# Fitting a minibinder to a bacterial PD(D/E)XK endonuclease domain

The surface covered by this binder ran across helices, strands and loops of its target, a bacterial PD(D/E)XK endonuclease domain-containing protein. It offered a mix of aromatic rings, aliphatic side chains, charged groups and exposed backbone.

Target sequence: MAKQKTQKQNIGNAGEYYIASRLSALNFVATITLGRAEKYDILTLSPKGKLSKISIKTKEVENTNGFILSIKDETGQSDDFYYIFVKLNEFEREPDFWVIPSNIVCPLLREGHDKWRNTLGKNNKKHGVSNVRYLPIRLKGSDKLYYPQNWETKMEKYYKNLEQLL

The starting minibinder, 70 residues long: MKYKVKVYIEDGLLVLKHVEAKDMNIFDKHEVAQEVLKKTAKELGLGDVDVEPDKNNENIFRAKPKKKGN

Folding the sequences together gives this model.
């Protein structure tokens, strides 16, 4: 049979279920929120008693260098709020994921966008308004101008790092 | 900065796909998509639109009608 394209809402659900299963296997209590809290998808309690709120951002395909987010992700950071970014890899191999504190994510998105916006565009024209935000996995091309030079090294520290939630 | 785009209709919406986007980041791609799709929507009498990226493909953008009121 021809391979069916996964619907967009099912991609998000797959990411949430994958992370919840990984957490459960590590003896976390992991619950997926009903009725959608504004910013988080999973509430988790670690075996050590730490409570964490988690927003899951999931993509299906490998052919991008980062995650597309929105202006809404610039705000709402707190010590108990984390993002987990998931690449599913179509489950043809184990998904990749990164666990990043919201206190890191929110300013990264703000600063990346602001640096782009404050740089003159083609023909020395100012950039317009954009509600797009972006978290790179790899720095390519002009991303090197707008994100910290050590960002790729920092991403390595977040890779599969569920220990932050303990 | 050199680019090539394709504009078409999918599911009742104007869509832009970057076919060639050398040296363009996502913000640049969104800026071009906004310029092209908003102009196209106005010329076709479709009113004001919001231009949103596809969640899984940074080269695809869709023009969605703005909601009236606040």
């Amino acid at each position: 049979m021809a391979k069916q394209k996964t619907q967009k809402q099912n991609i998000g659900n797959a990411g949430e279920y994958y992370i919840a299963s990984r957490l459960s296997a590590l003896n976390f209590v992991a619950t997926i929120t009903l009725g959608r809290a504004e910013k988080y998808d999973i509430l988790t309690l670690s075996p050590k008693g730490k409570l964490s709120k988690i927003s899951i951002k999931t993509k299906e395909v490998e052919n991008t260098n980062g995650f597309i987010l929105s202006i809404k992700d610039e705000t709402g950071q707190s010590d108990d709020f984390y993002y987990i970014f998931v690449k599913l890899n179509e489950f043809e191999r184990e998904p990749d994921f990164w666990v990043i504190p919201s206190n890191i994510v929110c300013p990264l998105l703000r600063e990346g966008h602001d640096k782009w916006r404050n740089t003159l565009g083609k023909n020395n024209k100012k950039h317009g308004v954009s509600n797009v935000r972006y978290l790179p996995i790899r720095l390519k091309g002009s991303d090197k101008l707008y994100y910290p030079q050590n960002w790729e090294t920092k991403m390595e520290k977040y890779y599969k790092n569920l220990e932050q939630l303990l | 900065m050199k680019y090539k785009v394709k504009v078409y209709i999918e599911d009742g919406l104007l869509v832009l796909k970057h076919v060639e986007a050398k040296d363009m980041n996502i913000f640049d791609k969104h800026e071009v998509a906004q310029e092209v799709l908003k102009k196209t929507a106005k010329e076709l009498g479709l009113g004001d639109v919001d231009v949103e990226p596809d969640k899984n493909n940074e080269n695809i953008f869709r023009a969605k009608p703005k909601k009236k009121g606040n």

Every structure here, and every gain, loss or tie, was computed rather than measured. Each mutant was made from the best design so far and compared with it.

## The first helix and the loop after the third strand

The first mutant combined Phe27Ile and Arg62Gln. Phe27, in the binder's first helix, rested against the target's Gly112, His113, Trp116, Val132 and Arg133, while Arg62, in its fourth strand, sat near the like charge of target Lys8. Checked in silico, the pair looked like a downgrade and was dropped.

Ile27 reached only Trp116 and Val132, and Gln62 made no lasting contact. Elsewhere, binder Tyr3 met target Lys122, and binder Asn25 switched its hydrogen bond from Ser142 to Asp143. Losing the broad ring probably outweighed any relief from repulsion, though the mutations were not tested separately.

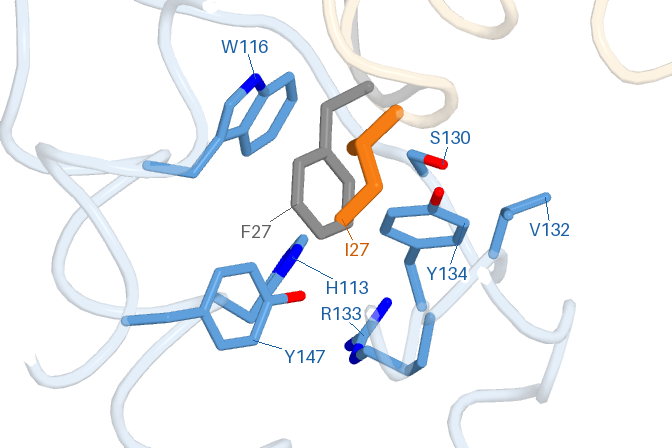
Phe27Ile, with the old side chain in gray, the new one in orange, and target residues including His113, Trp116 and Val132 in blue. In every panel, a dashed line is a polar contact in that particular model; the text counts only contacts that most of the models share.

Ile26Asp put a charge on a helix residue that had leaned on the target's Val132 and Tyr134. In our computational screen, it was predicted to weaken binding greatly. Asp26 still touched Tyr134 and hydrogen-bonded to target Asn65, but the binder shifted, and its Phe27 came away from Gly112, His113 and Val132. A carboxylate is costly to strip of water, which likely made it a poor fit for this hydrophobic patch.

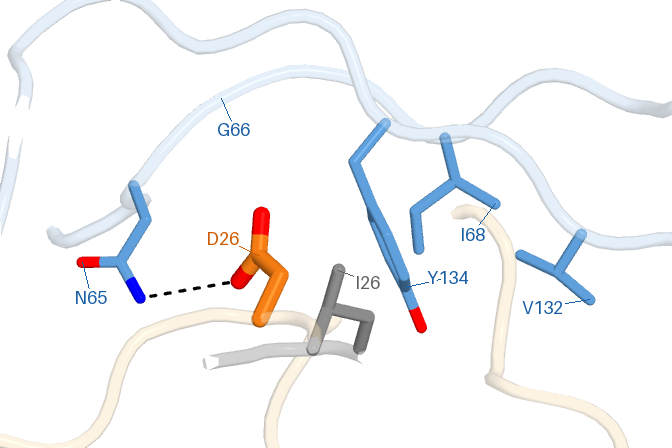
Ile26Asp beside the target's Asn65, Val132 and Tyr134.

Asn56Lys and Glu58Asn changed a binder loop, where Asn56 had hydrogen-bonded to the backbone of target Glu60 and Glu58 had grazed Ile68 and Tyr134. Predicted binding with the pair worsened. Lys56 lay against the target's Ile11 and Glu60, and Asn58 against Ile68, but the backbone hydrogen bond was gone. That loss may have mattered, although either mutation could have been responsible.

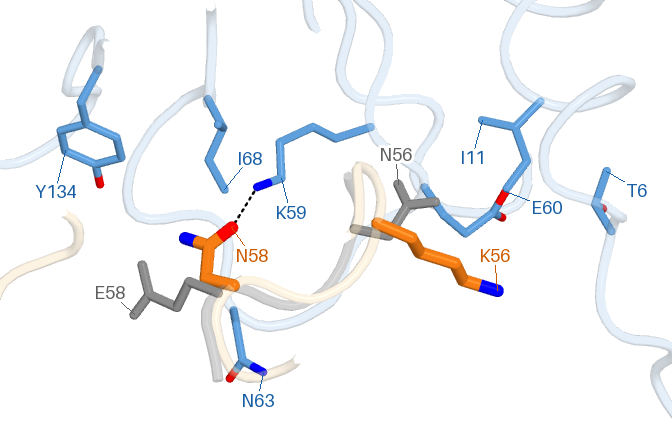
Asn56Lys and Glu58Asn with the target's Ile11, Glu60 and Ile68.

The variant with Phe27Thr and Gln34His replaced both the ring beside target His113 and Trp116 and a helix glutamine that hydrogen-bonded to the backbone of target Val129. It was predicted to be a much weaker binder. It could not be placed reliably on the target, so there were no new contacts to read. Small, polar threonine plausibly failed to fill the ring's space, but His34 may have contributed.

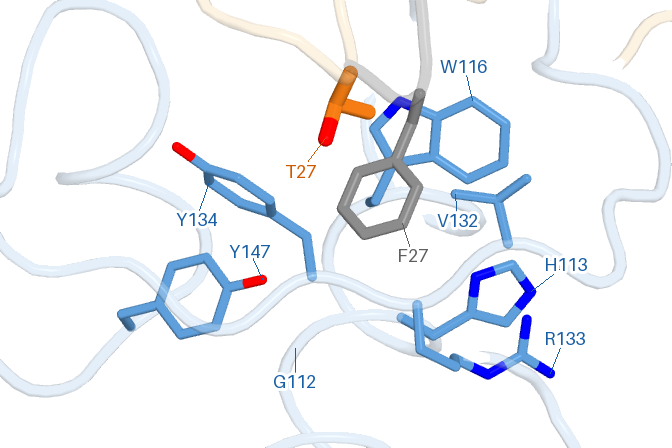
Phe27Thr among the target's Gly112, His113, Trp116 and Val132.

Glu31Asn came with Glu58Phe. The binder's Glu31 had lain along target Trp116 and His127, hydrogen-bonding to His127 and the backbone of Gly128, while Glu58 only skimmed the surface. The modelled complex was about as tight as before, and neither mutation was kept.

Asn31 stayed against Trp116 and bonded to the backbone of Gly128 and Val129. Phe58 covered the target's Gly66, Ile68 and Tyr134, while binder Phe27 lost touch with Gly112. One set of hydrogen bonds may have substituted for another, or the two mutations may have offset each other.

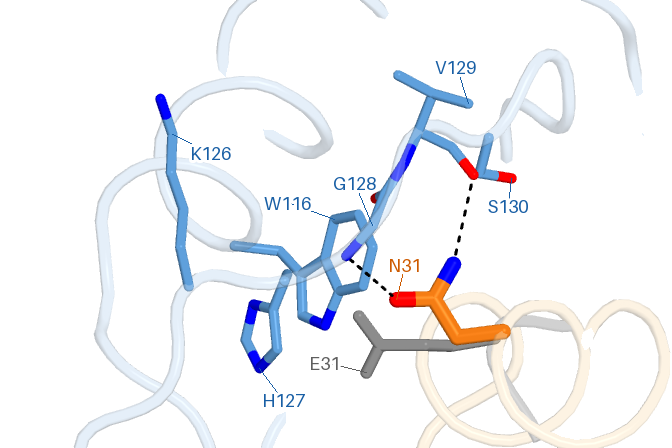
Glu31Asn beside the target's Trp116, His127, Gly128 and Val129.

Glu31Ala trimmed that same glutamate, the partner of target His127 and Gly128, to a methyl group. On computational inspection, it looked like a step down. Ala31 had no consistent contact with the target, suggesting that the reach and hydrogen bonds of a polar side chain had been useful.

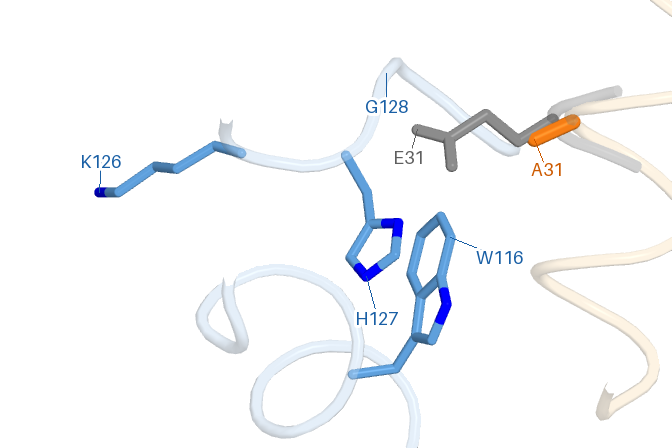
Glu31Ala with the target's Trp116, His127 and Gly128.

Glu31Lys and Glu58Lys reversed two binder charges, one beside target His127 and the other near target Ile68. The screen predicted a large loss of binding, and no dependable bound arrangement emerged. The target loop facing position 31 carried Lys125 and Lys126, so repulsion and lost hydrogen bonds were plausible causes, though Lys58's share remained unknown.

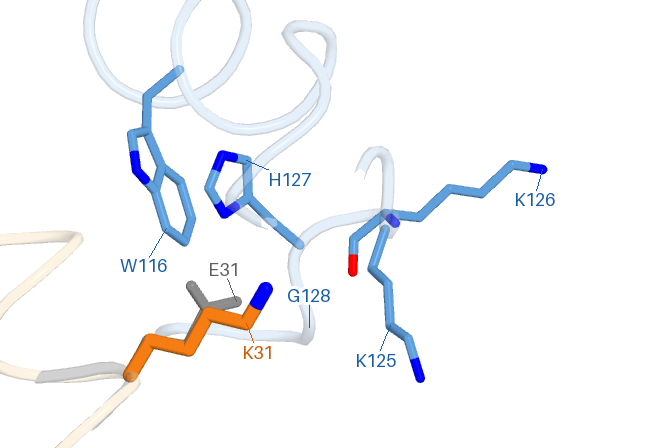
Glu31Lys, laid onto the earlier design's pose, near the target's Lys125, Lys126 and His127.

## The helix approach and the third strand

Asn25Phe altered the binder loop just before the helix, where asparagine had hydrogen-bonded to target Ser142. Computed binding with it declined, leaving the starting design still in front. Phe25 touched the target's Tyr134, Asp143, Tyr146 and Tyr147, and binder residues 56 and 58 picked up Asn63 and Thr64. However, the Ser142 bond disappeared and binder Phe27 left Gly112. The new ring may have cost more in existing fit than it added.

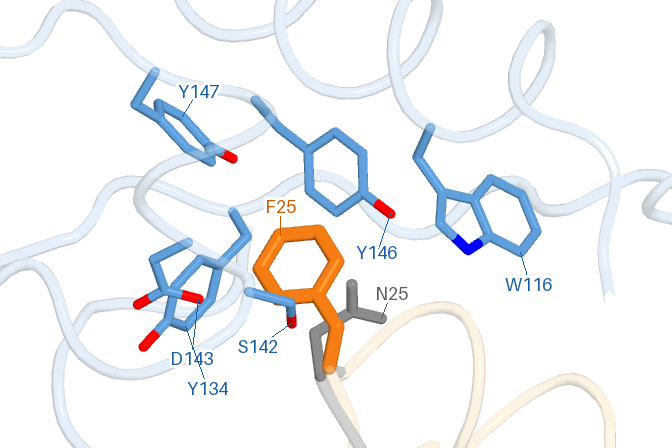
Asn25Phe with the target's Tyr134, Ser142, Tyr146 and Tyr147.

The next variant carried Pro53Phe and Asp54Asn. Pro53, in the binder's third strand, had rested on target Ile68 and Val132, and Asp54 had formed a salt bridge with target Lys8. This was predicted to be the stronger binder, and it became the best design so far, with both mutations carried forward.

Phe53 kept proline's partners and extended to the target's Leu69, Ser70 and Asn131. Asn54 only brushed Lys8 and Ile68. Binder Asn56 lost its bond to Glu60, and binder Lys55 came near the like charge of target Lys57. Broader coverage of the target's strands probably paid for those costs, although Phe53 was never tested alone.

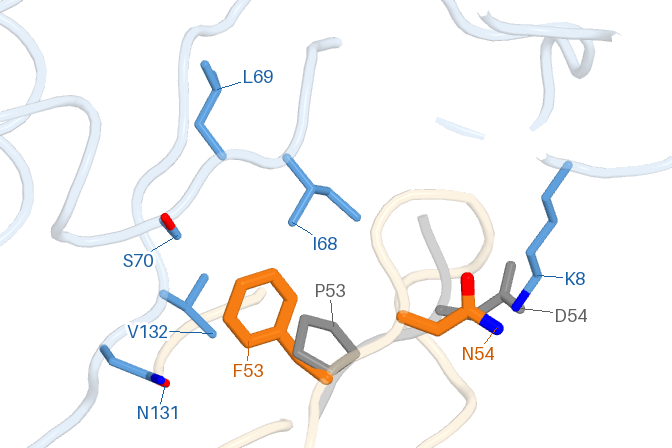
Pro53Phe and Asp54Asn with the target's Lys8, Ile68, Ser70 and Val132.

## The helix face and the binder's loops

Phe27Arg exchanged the ring lying against the target's Gly112, His113, Trp116 and Val132 for a long, charged side chain. The complex was expected to be far looser than with the best design so far, and the binder's position was uncertain. Together with the isoleucine and threonine mutants, this suggested that the site needed a broad hydrophobic face, which length alone could not supply.

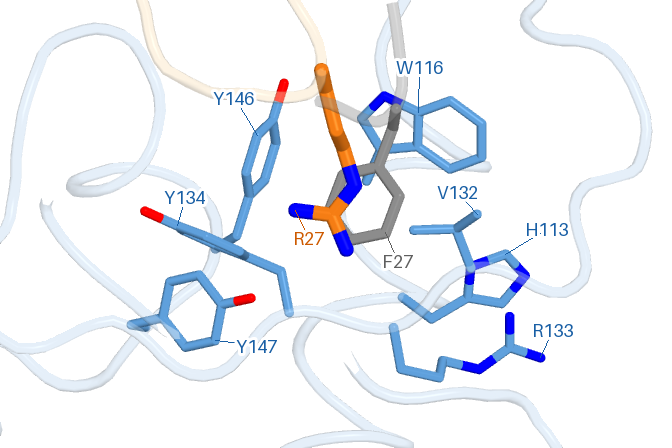
Phe27Arg among the target's His113, Trp116, Val132 and Arg133.

Asn56Gln added a methylene to a binder residue that by now made only glancing contact with target Lys8, Thr58, Lys59 and Asn63. Checked in silico, it looked like an upgrade, and it joined Phe53 and Asn54 in the best design so far. Gln56 settled against the target's Ile11 and Lys59 and hydrogen-bonded to the backbone of Thr58 and Glu60. An amide can both donate and accept hydrogen bonds, and the extra length apparently brought it within range.

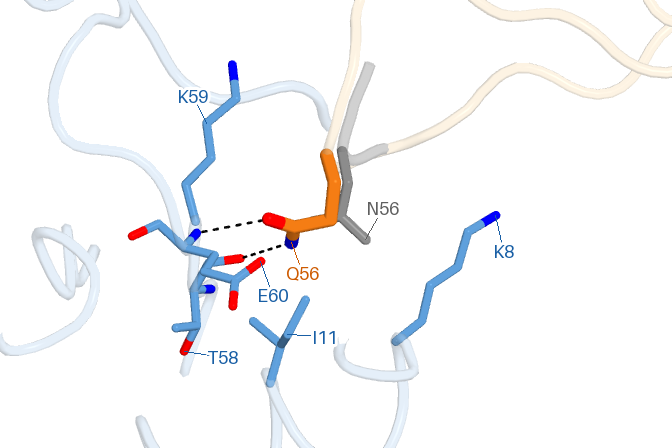
Asn56Gln beside the target's Ile11, Thr58, Lys59 and Glu60.

Asn25Pro and Asn54Ser replaced two binder loop asparagines, the first bonded to target Ser142 and the second lightly touching Lys8 and Ile68. Our screen predicted much weaker binding and gave no trustworthy placement. Proline cannot make asparagine's side-chain hydrogen bond and restricts the backbone, which may have disturbed the entry to the helix. The effect of Ser54 could not be separated out.

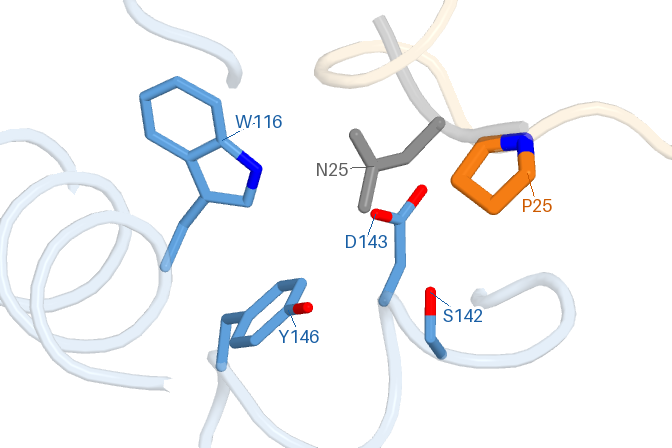
Asn25Pro near the target's Ser142, Asp143 and Tyr146.

Glu58Tyr placed a ring at a binder loop position that had scarcely reached target Ile68. Predicted binding with it worsened. Yet Tyr58 lay against the target's Thr64, Ile68 and Tyr134, hydrogen-bonding to Thr64, Tyr134 and the backbone of Gly66, and binder Ile26 also gained Ile68. Binder Phe27 lost Gly112, but that had also happened in the neutral mutant containing Phe58. The contacts did not explain this result.

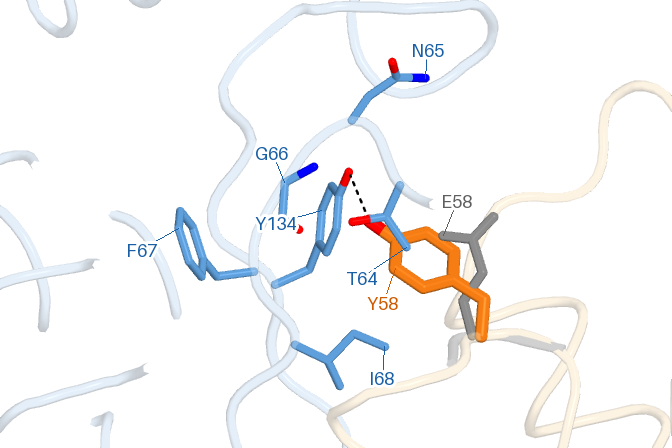
Glu58Tyr with the target's Thr64, Gly66, Ile68 and Tyr134.

The Gln56Arg variant replaced the binder amide that bonded to the backbone of target Thr58 and Glu60. It was computed to be the weaker binder. Arg56 retained only the contact with target Ile11. Like lysine earlier, its side chain could not accept a hydrogen bond and brought positive charge near the target's Lys8 and Lys59, either of which might have hurt.

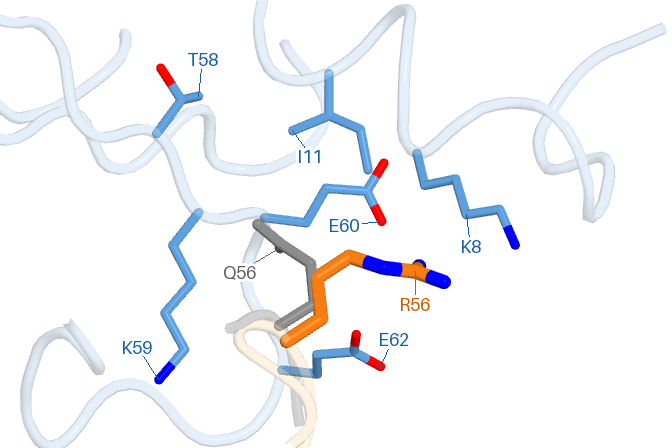
Gln56Arg beside the target's Lys8, Ile11, Lys59 and Glu60.

Ile26Met and Asp28Lys changed the binder helix, where Ile26 had touched target Val132 and Tyr134 and Asp28 had hydrogen-bonded to Trp116. The complex was predicted to be much looser, with no credible docked structure. Flexible methionine may have fitted less snugly than branched isoleucine, or lysine may have broken the Trp116 bond; the pair could not distinguish these.

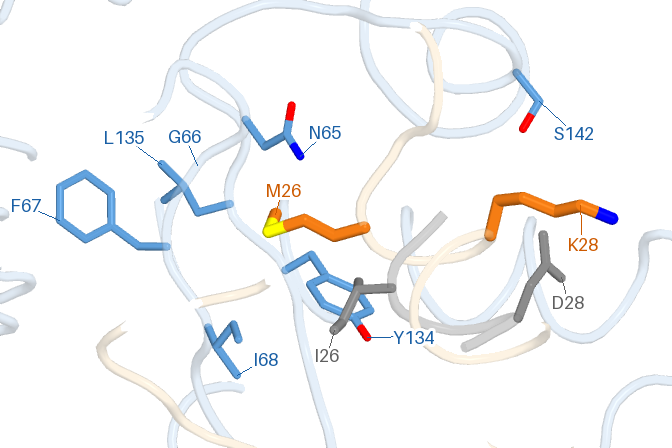
Ile26Met and Asp28Lys with the target's Ile68, Tyr134 and Ser142.

Gln34Leu removed the binder amide that hydrogen-bonded to the backbone of target Val129. In silico it looked like a wash, and glutamine stayed. Leu34 only grazed Val129, while binder Lys55 gained contact with target Ile68. The hydrogen bond was probably worth little, or its loss was compensated.

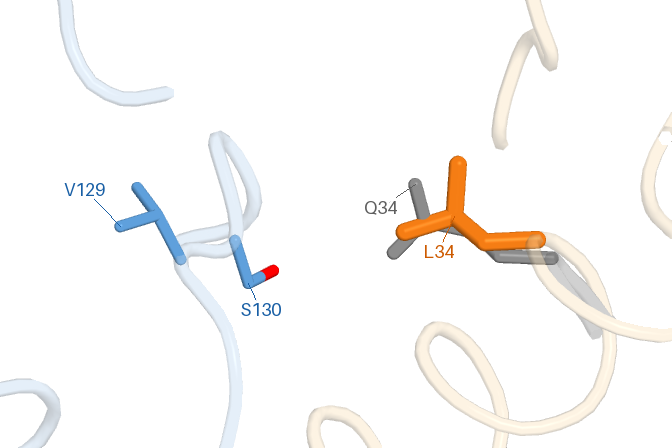
Gln34Leu beside the target's Val129 and Ser130.

## The whole interface

The best design overall carried Pro53Phe, Asp54Asn and Asn56Gln. It was predicted to bind far better than the start, with a confidently modelled interface.

Final sequence: MKYKVKVYIEDGLLVLKHVEAKDMNIFDKHEVAQEVLKKTAKELGLGDVDVEFNKQNENIFRAKPKKKGN

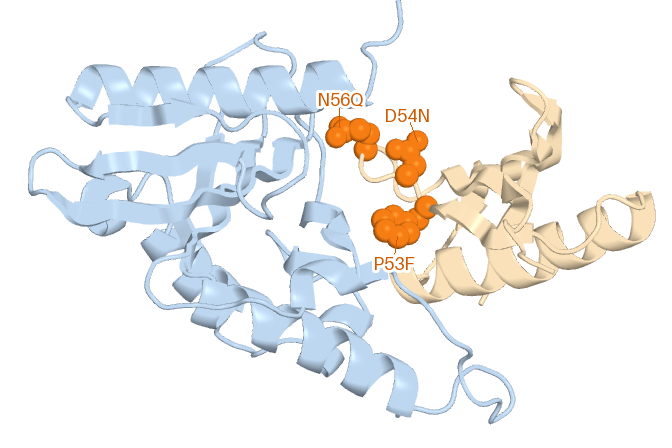
The final complex, with the target in pale blue, the binder in pale orange, and Pro53Phe, Asp54Asn and Asn56Gln as orange spheres.

The predictions favored a hydrophobic center on the binder's helix: aromatic Phe27 against target His113, Trp116 and Val132, and aliphatic Ile26 against Val132 and Tyr134. Around it they favored polar partners, with binder Asn25 bonding to Ser142, Glu31 to the His127 loop and, less certainly, Asp28 to Trp116. Binder position 34 tolerated leucine.

Beyond the helix, they favored an aromatic ring at binder position 53, tested only alongside Asn54, and a neutral glutamine at 56, long enough to reach the target's backbone. They disfavored mutants that put charge at binder positions 26 or 27, shrank the ring at 27, put proline at 25, or brought positive side chains to 28, 31 or 56, though several of these lessons came from paired mutations. Extra contact was not sufficient either: rings added alone at 25 and 58 touched more of the target and still lowered predicted binding.